Side-chain replacements in a minibinder for TrkA

The target was the potassium transporter TrkA from Halobacteria, possibly a single domain of it: MSLSRPTGTDRAEEEPADYCVLSGDSVGSEIADRLHADGHDVQLLDVGPPVDDSREPQSPVVAELDGVPTVVVATRSDGRNLLLAQQAETRFDVDRVLVLVHDPPRLESFEAAGHEPVCATTALSDAVIDEL

The starting binder had 72 residues: SEKAEKFFLRVAKALAVYWDSGDIAATESMFDEAIDEVGDEELVEAHLDKMEARGFDPEFVSLMRKVLAKRR

Here is the predicted structure of the unmutated complex.
């Protein structure tokens, strides 16, 4: 029985995705699934555990975001999301970064950093109110 | 510049630790190391001024100013 398959990873020959979703939970997976259902090319990257106090940057994702027009940052941690959004903007020259924010007072900090925040708390509460 | 971009990422990491843990000592240590790495306290102070003017987390900015002041 033959089990041969291509096992090489050659990112240099792949077309850039339309979106890259940086996440580690079901919200990010659902975002990616919905973008796929709408016909977009989407790369979902698991960015690993929450930010800790390590002095060296953890490398939870060694992903090349170059050439991706839109990055979506959707972890459960506002701190992780700020760091990932900043890395995407400064290291990879991404045109657009949408970032999930859970704590409403922090929205101003994300806006000040030049990101497009989407407040999860507002979105969830709006959805609940719409059902009442 | 490349040096300023690295500093901005180090500051963002310190802010992330502050938000996730509330660990002031860790946050201060990370910022102190970032100042050492950039080696330009005028750039650091200008960055803090910019963060404050743009409305970054004022408690974090205040904490970082205290760290910078202790080095003097």
């Amino acid at each position: 029985m033959s089990l041969s398959r291509p096992t090489g990873t050659d990112r240099a020959e792949e077309e850039p995705a339309d979106y890259c979703v940086l996440s580690g939970d079901s919200v990010g997976s659902e975002i990616a699934d919905r973008l796929h259902a709408d016909g977009h090319d989407v790369q979902l990257l698991d960015v690993g555990p929450p930010v800790d106090d390590s002095r060296e940057p953890q490398s939870p994702v060694v992903a090349e975001l170059d050439g991706v027009p839109t990055v979506v940052v959707a972890t459960r941690s506002d701190g992780r999301n700020l760091l990932l959004a900043q890395q995407a903007e400064t290291r990879f020259d991404v045109d657009r970064v949408l970032v999930l924010v859970h704590d409403p007072p922090r929205l101003e900090s994300f806006e000040a950093a030049g990101h497009e925040p989407v407040c999860a708390t507002t979105a969830l509460s709006d959805a609940v109110i719409d059902e009442l | 510049s490349e040096k300023a971009e690295k500093f901005f990422l180090r500051v963002a990491k310190a802010l992330a630790v502050y938000w996730d843990s509330g660990d002031i000592a860790a946050t201060e240590s990370m910022f102190d190391e970032a100042i050492d790495e950039v080696g330009d306290e005028e750039l650091v102070e200008a960055h803090l001024d910019k963060m404050e003017a743009r409305g970054f987390d004022p408690e974090f900015v205040s904490l970082m100013r205290k760290v910078l002041a202790k080095r003097r």

The target site combined a largely acidic loop, Val51 to Gln58, with helical surfaces spanning Asp78 to Arg91 and Arg106 to Ala113. The binder's first helix lay across it, while binder residues 54 to 57 met the target near Ser109 and Ala112. Every structure, and every gain, loss or tie below, was computed rather than measured. Each design made paired replacements in the parent, the best binder up to that point.

1. Met30Leu with Phe56Tyr was predicted to bind better. Binder Met30 had grazed target Asp53 and Ser54, whereas leucine made no lasting contact. Tyr56 kept the old ring's packing on target Ala112 and Ala113 but left Ser109. These contacts did not explain the gain. Both replacements were carried forward.

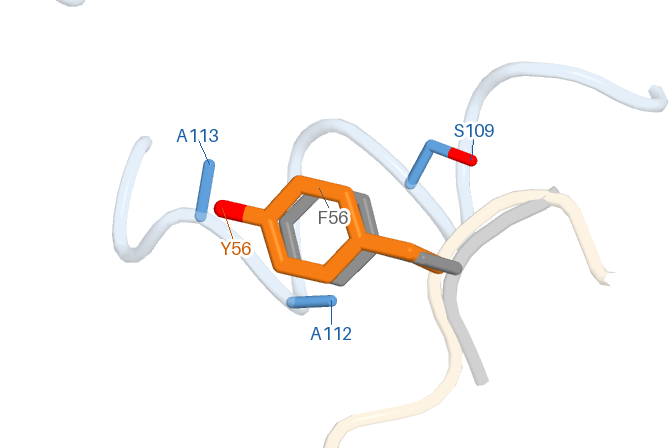
Phe56Tyr beside target Ser109, Ala112 and Ala113, with the old side chain gray, the new one orange and target residues blue. These views use one predicted model apiece and draw its polar contacts as dashes; the discussion ignores those that don't recur across predictions.

2. Predicted affinity fell with Lys13Arg and Arg54His. Binder Lys13 had packed against target Leu83, but arginine only brushed that residue and the acidic loop. His54 still met target Ala112. The broader arginine tip may have fitted poorly despite keeping the charge, although histidine could also have contributed. The parent stayed.

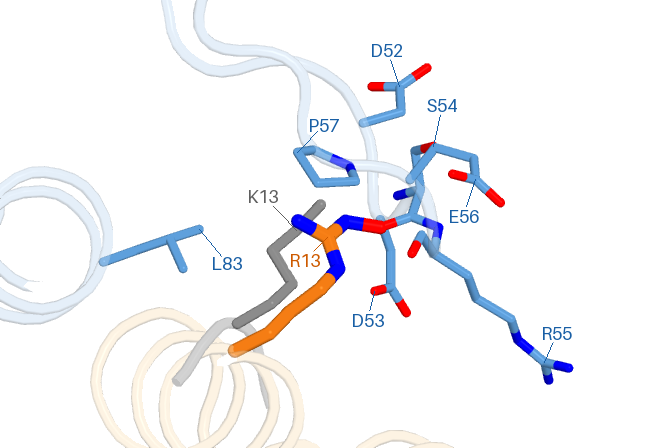
Lys13Arg with target Asp52 to Pro57 and Leu83.

3. Leu15Glu with Arg54Tyr was expected to hurt greatly. The parent's Leu15 had rested on target Leu82 and its Arg54 on target Ala112, but this design could not be placed reliably. A carboxylate against leucine would be costly to strip of water, making Glu15 a plausible cause. Neither replacement was kept.

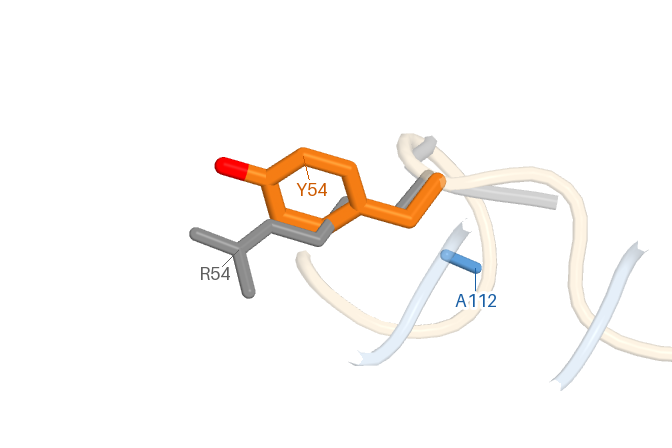
Arg54Tyr near target Ala112, laid onto the parent's pose.

4. The design carrying Ala16Gly and Glu33Tyr underperformed badly in silico and was dropped. Its binding mode was uncertain. In the parent, Ala16 had sat against target Gly79, while Glu33 had no stable partner. Glycine removes the packing methyl group and destabilizes helices, either of which might have mattered.

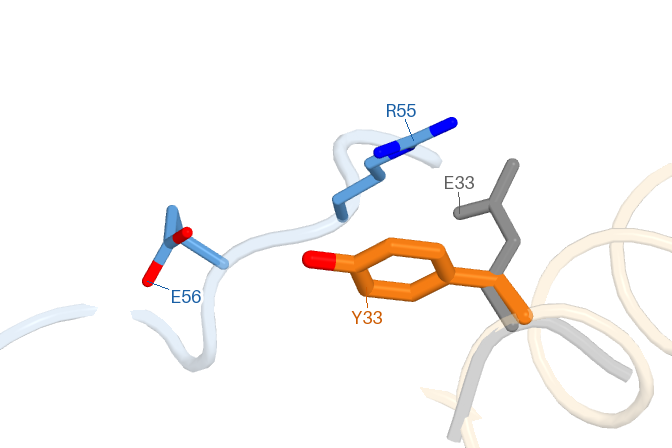
Glu33Tyr near target Arg55 and Glu56, laid onto the parent's pose.

5. Ala16Gln with Arg54Gln was predicted to bind far more weakly. Binder Gln16 reached beyond target Gly79 to Arg80, and Gln54 preserved the contact with target Ala112. A helical glycine lets a partner approach closely, so a long side chain opposite it may have held the helices apart. The parent was retained.

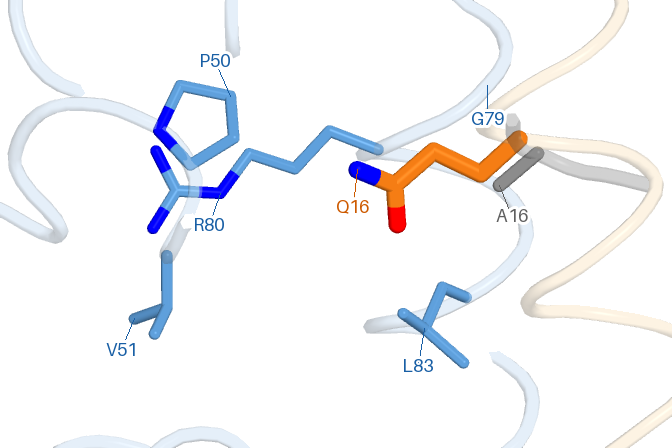
Ala16Gln among target Pro50, Val51, Gly79, Arg80 and Leu83.

6. With Ser21Lys and Glu33Ala, predicted affinity rose. Neither old side chain had held a steady contact in the parent. Now binder Lys21 lay against target Asp52 and Asp53, Ala33 packed on target Arg55, and binder Ser29 hydrogen-bonded to that arginine. Adding positive charge and removing negative charge plausibly suited the acidic loop, even though binder Asp23 came close to target Asp53. This design became the parent.

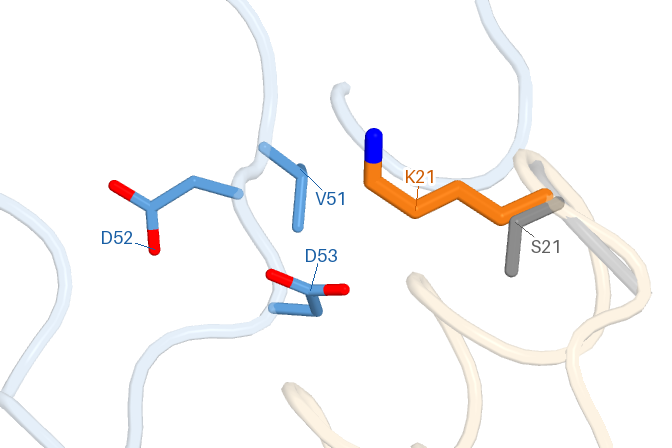
Ser21Lys beside target Val51, Asp52 and Asp53.

7. Ala16Ile and Gly55Thr together were expected to hurt severely. Binder Ala16 had nestled against target Val51 and Gly79, and binder Gly55 had skimmed target Glu108, Ser109 and Ala112. No dependable pose emerged. Isoleucine may have crowded the interface, or threonine may have strained a loop suited to glycine. Both were discarded.

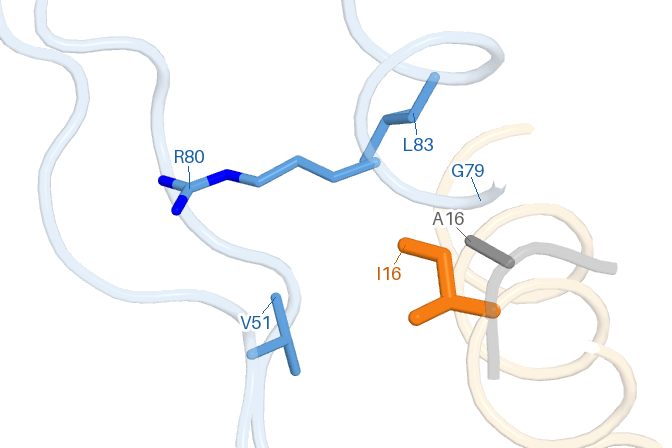
Ala16Ile with target Val51, Gly79, Arg80 and Leu83.

8. Phe8Ile with His47Arg outperformed the parent in silico. Binder Phe8 had packed on target Gln86, whereas isoleucine only grazed Gln86 and Thr90. Binder Arg47 lightly touched target Gln86, where histidine had made no steady contact, and binder Lys21 left target Asp53. Such small shifts offered no clear explanation. Both replacements passed into the new parent.

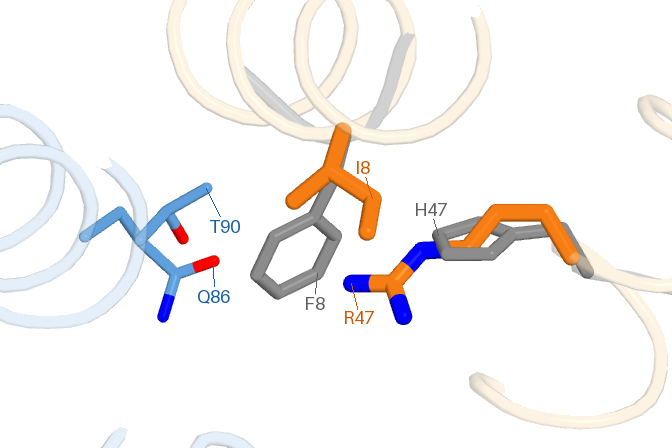
Phe8Ile and His47Arg near target Gln86 and Thr90.

9. Predicted affinity fell sharply for Lys13Leu with Ala16Asn. In this parent, Lys13 formed a salt bridge with target Asp52, hydrogen-bonded to the backbone of Ser54 and Glu56, and packed on Leu83. Leucine could make none of those polar bonds. Binder Asn16 gained a hydrogen bond to the target Arg80 backbone but left Val51. Lost bonds and added bulk could both have contributed, and the parent stood.

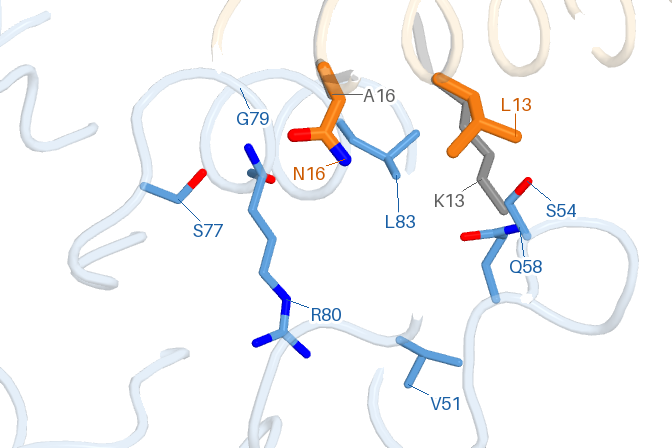
Lys13Leu and Ala16Asn with target Val51, Ser54, Gly79, Arg80 and Leu83.

10. Trp19Tyr with Ala26Pro was predicted to bind worse. Binder Trp19 had spread across target Asp78, Leu82, Arg106, Ser109 and Phe110. Tyrosine hydrogen-bonded to Ser109 and touched Gly79, but gave up Asp78 and Phe110, suggesting that the smaller ring filled this hollow less well. Binder Pro26 pressed on target Asp53, which alanine had only brushed, and binder Lys21 lost target Asp52. Neither replacement was adopted.

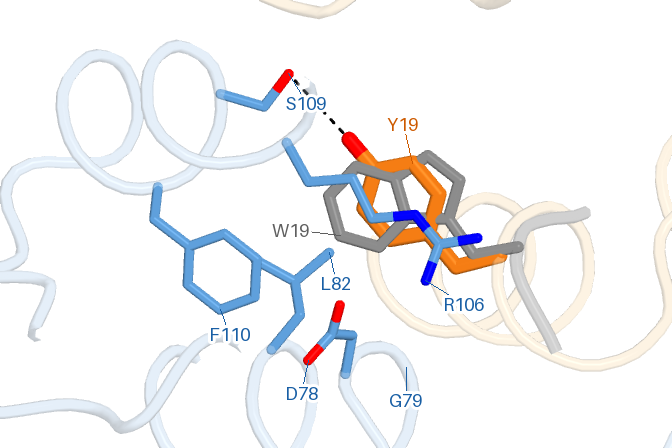
Trp19Tyr among target Asp78, Gly79, Leu82, Arg106, Ser109 and Phe110.

11. The pairing of Ala16Leu and Tyr56Phe underperformed in silico. Binder Leu16 traded target Val51 for Arg80, while Phe56 gained target Leu82 and Ser109 but lost Ala113. Binder Lys13 also lost its salt bridge and Leu9 left target Thr90, as though the added bulk had shifted the first helix. The parent was unchanged.

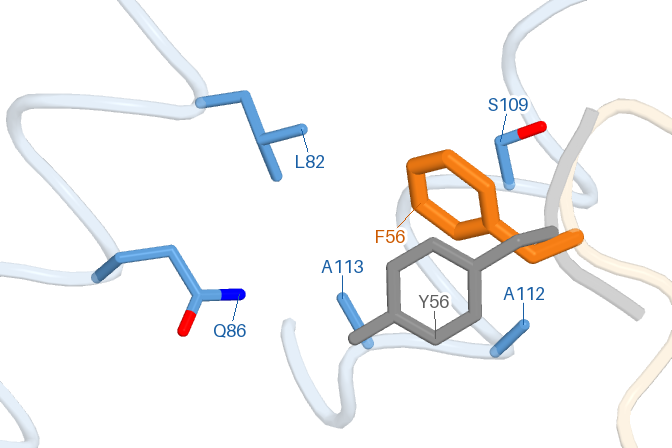
Tyr56Phe with target Leu82, Gln86, Ser109, Ala112 and Ala113.

12. Leu15Ile with Ala26Tyr was predicted to bind more weakly. Binder Ile15 still packed on target Leu82, and Tyr26 replaced alanine's faint contact with a hydrogen bond to the target Asp53 backbone. However, binder Lys13 and Asp20 lost hydrogen bonds to the backbone of target Glu56 and Arg80, respectively, which may have outweighed that gain. The design was set aside.

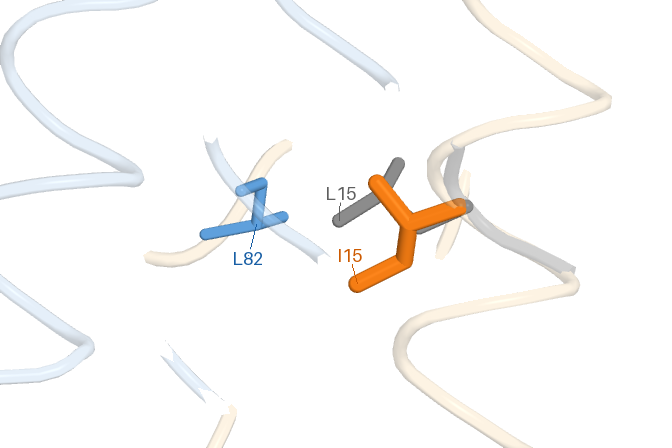
Leu15Ile beside target Leu82.

13. For Lys13Arg with Trp19Gln, predicted affinity fell steeply, and no trustworthy complex was obtained. Glutamine could hardly reproduce tryptophan's broad packing around target Leu82 and Phe110, and arginine may have disturbed lysine's bonds to the target's acidic loop. The parent kept both residues.

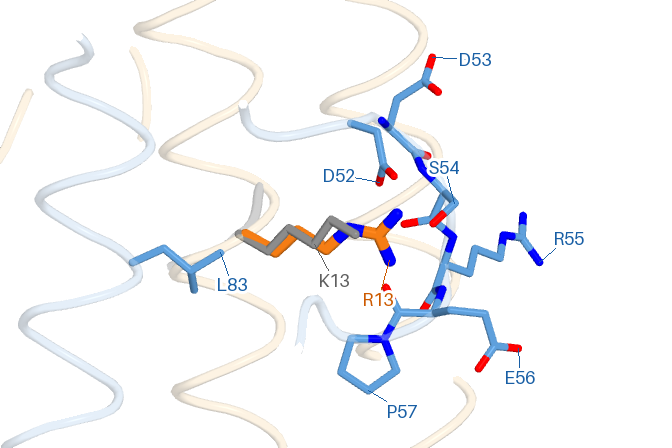
Lys13Arg with target Asp52 to Pro57 and Leu83, laid onto the parent's pose.

14. Arg10Gly with Arg54Gln was expected to hurt. Binder Arg10 had hydrogen-bonded to the target Arg55 backbone and packed on Pro57. The binder now adopted a different pose, with Gly10 skimming target Gln86 and Ala113, and Gln54 no longer on target Ala112. Losing a tether to the loop might have allowed the move. The parent remained.

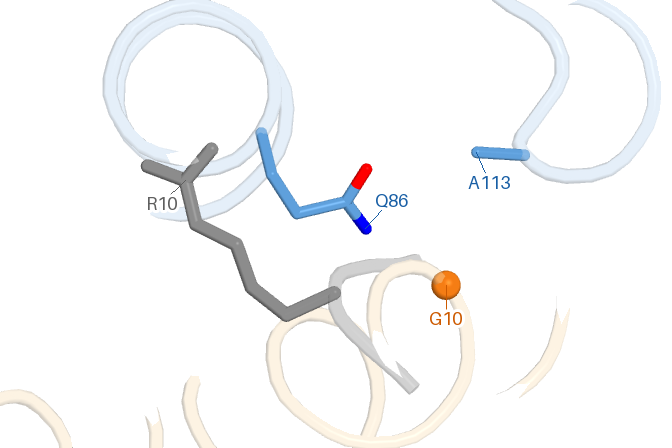
Arg10Gly near target Gln86 and Ala113, with the old binder laid onto the new pose.

15. Lys13His with Lys21Gln left predicted affinity about the same. Binder His13 gave up lysine's polar bonds but hydrogen-bonded to the target Asp52 backbone and kept Leu83. Binder Gln21 exchanged packing on target Asp52 for a hydrogen bond to the Val51 backbone. The new bonds may have compensated, so neither lysine appeared indispensable. The parent was kept.

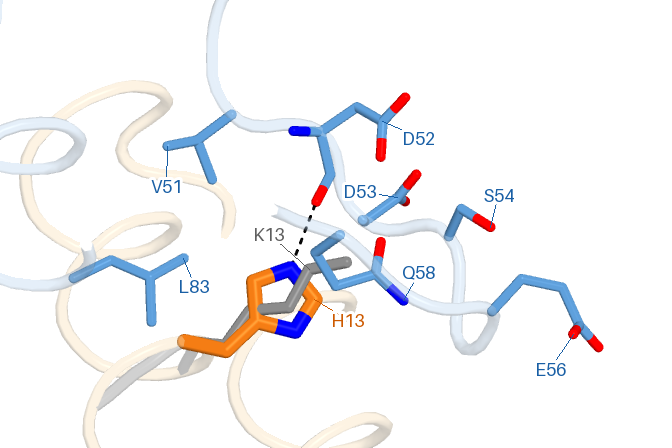
Lys13His with target Val51 to Ser54, Glu56, Gln58 and Leu83.

16. Leu9Val with Ala16Thr was predicted to bind much worse. Binder Leu9 had reached target Gln86, Gln87, Thr90 and Arg91, but the shorter valine retained only Gln87. Binder Thr16 kept alanine's contacts and hydrogen-bonded to the target Gly79 backbone, while binder Asp20 lost its bond there. Both new residues branch at the beta carbon, which may also have weakened the helix. Neither was retained.

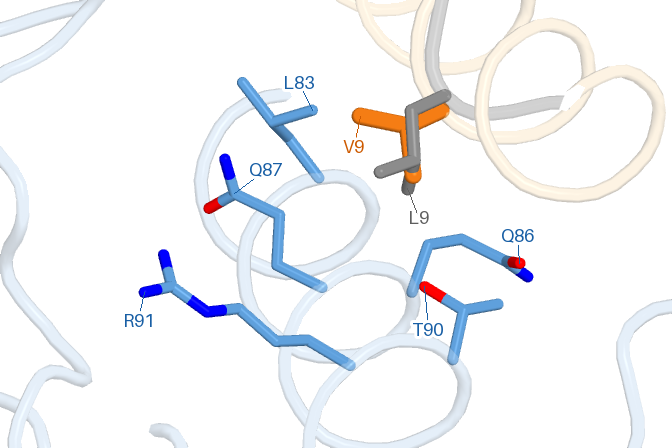
Leu9Val beside target Leu83, Gln86, Gln87, Thr90 and Arg91.

17. A large fall in predicted affinity followed Leu15Ala and Lys21Asp, and the binder's placement became unreliable. Alanine was probably too short to cover target Leu82 as leucine had, and aspartate put negative charge where lysine had met target Asp52. The design was not carried forward.

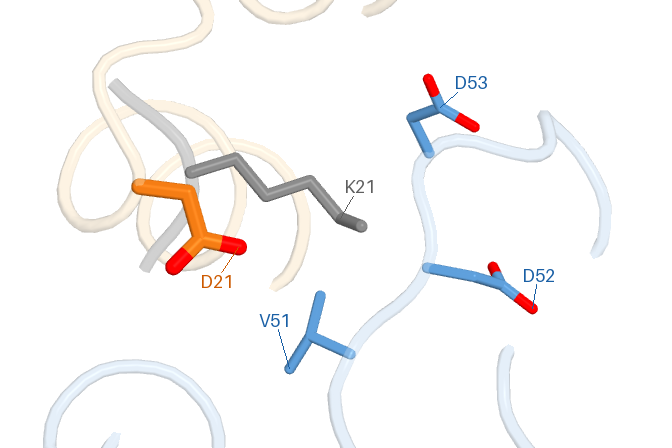
Lys21Asp near target Val51, Asp52 and Asp53, laid onto the parent's pose.

18. Ala16Ile with Tyr56Phe underperformed heavily in silico. Binder Ile16 left target Val51 and met Gly79, Arg80 and Leu83, while Phe56 added target Leu82 and Ser109. Binder Leu9, Arg10 and Ala12 all lost contacts. Design 11 differed only in having leucine at position 16 and suffered less, suggesting that branching near the backbone was especially awkward there. The parent stayed.

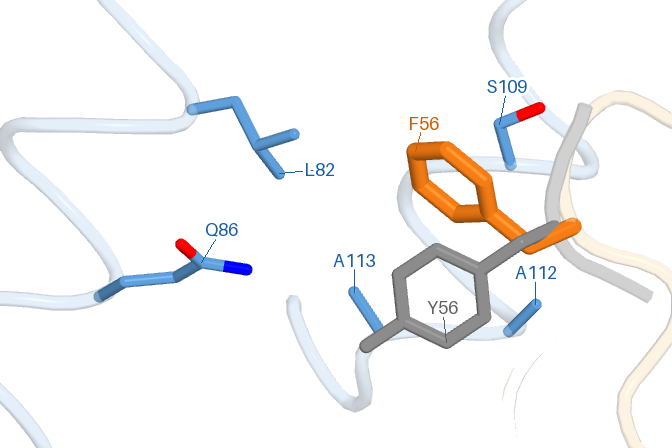
Tyr56Phe among target Leu82, Gln86, Ser109, Ala112 and Ala113.

19. Leu9Tyr with Ala33Val was predicted to bind far more weakly, with no convincing pose. Tyrosine may have been too bulky for leucine's place near target Gln87 and Thr90, or valine may have fitted poorly where alanine met target Arg55. Both were dropped.

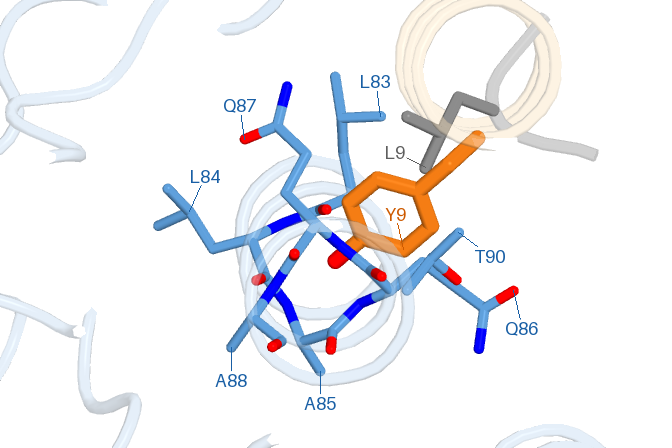
Leu9Tyr near target Leu83 to Ala88 and Thr90, laid onto the parent's pose.

The best binder was design 8, which combined Phe8Ile, Ser21Lys, Met30Leu, Glu33Ala, His47Arg and Phe56Tyr. It had a confidently modelled interface and was predicted to bind far better than the start: SEKAEKFILRVAKALAVYWDKGDIAATESLFDAAIDEVGDEELVEARLDKMEARGYDPEFVSLMRKVLAKRR

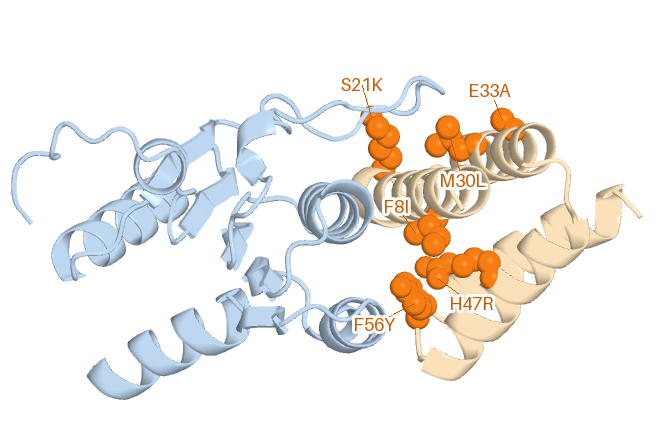
The final complex, with the target pale blue, the binder pale orange and side chains differing from the start as orange spheres.

Because replacements came in pairs, lessons about single positions remained inferences. The predictions favored an interface carried by the binder's first helix, with Leu9 along target Gln86 to Arg91, Leu15 on target Leu82, and the large ring of Trp19 reaching target Phe110. Alanine was favored at position 16, opposite target Gly79, since every design with a larger or smaller residue there fared worse.

Toward the acidic loop, the predictions favored positive or hydrogen-bonding side chains on the binder: Arg10, Lys13 and Lys21, with His13 and Gln21 tolerated together. Binder Asp20 bonded around target Ser77 to Arg80, Leu30 and Ala33 supported target Arg55, and Arg54 and Tyr56 covered target Ala112. On the binder, the predictions argued against bulk at 16, resizing Leu9, shrinking Leu15 or Trp19, arginine or leucine at 13, and negative charge at 15 or 21.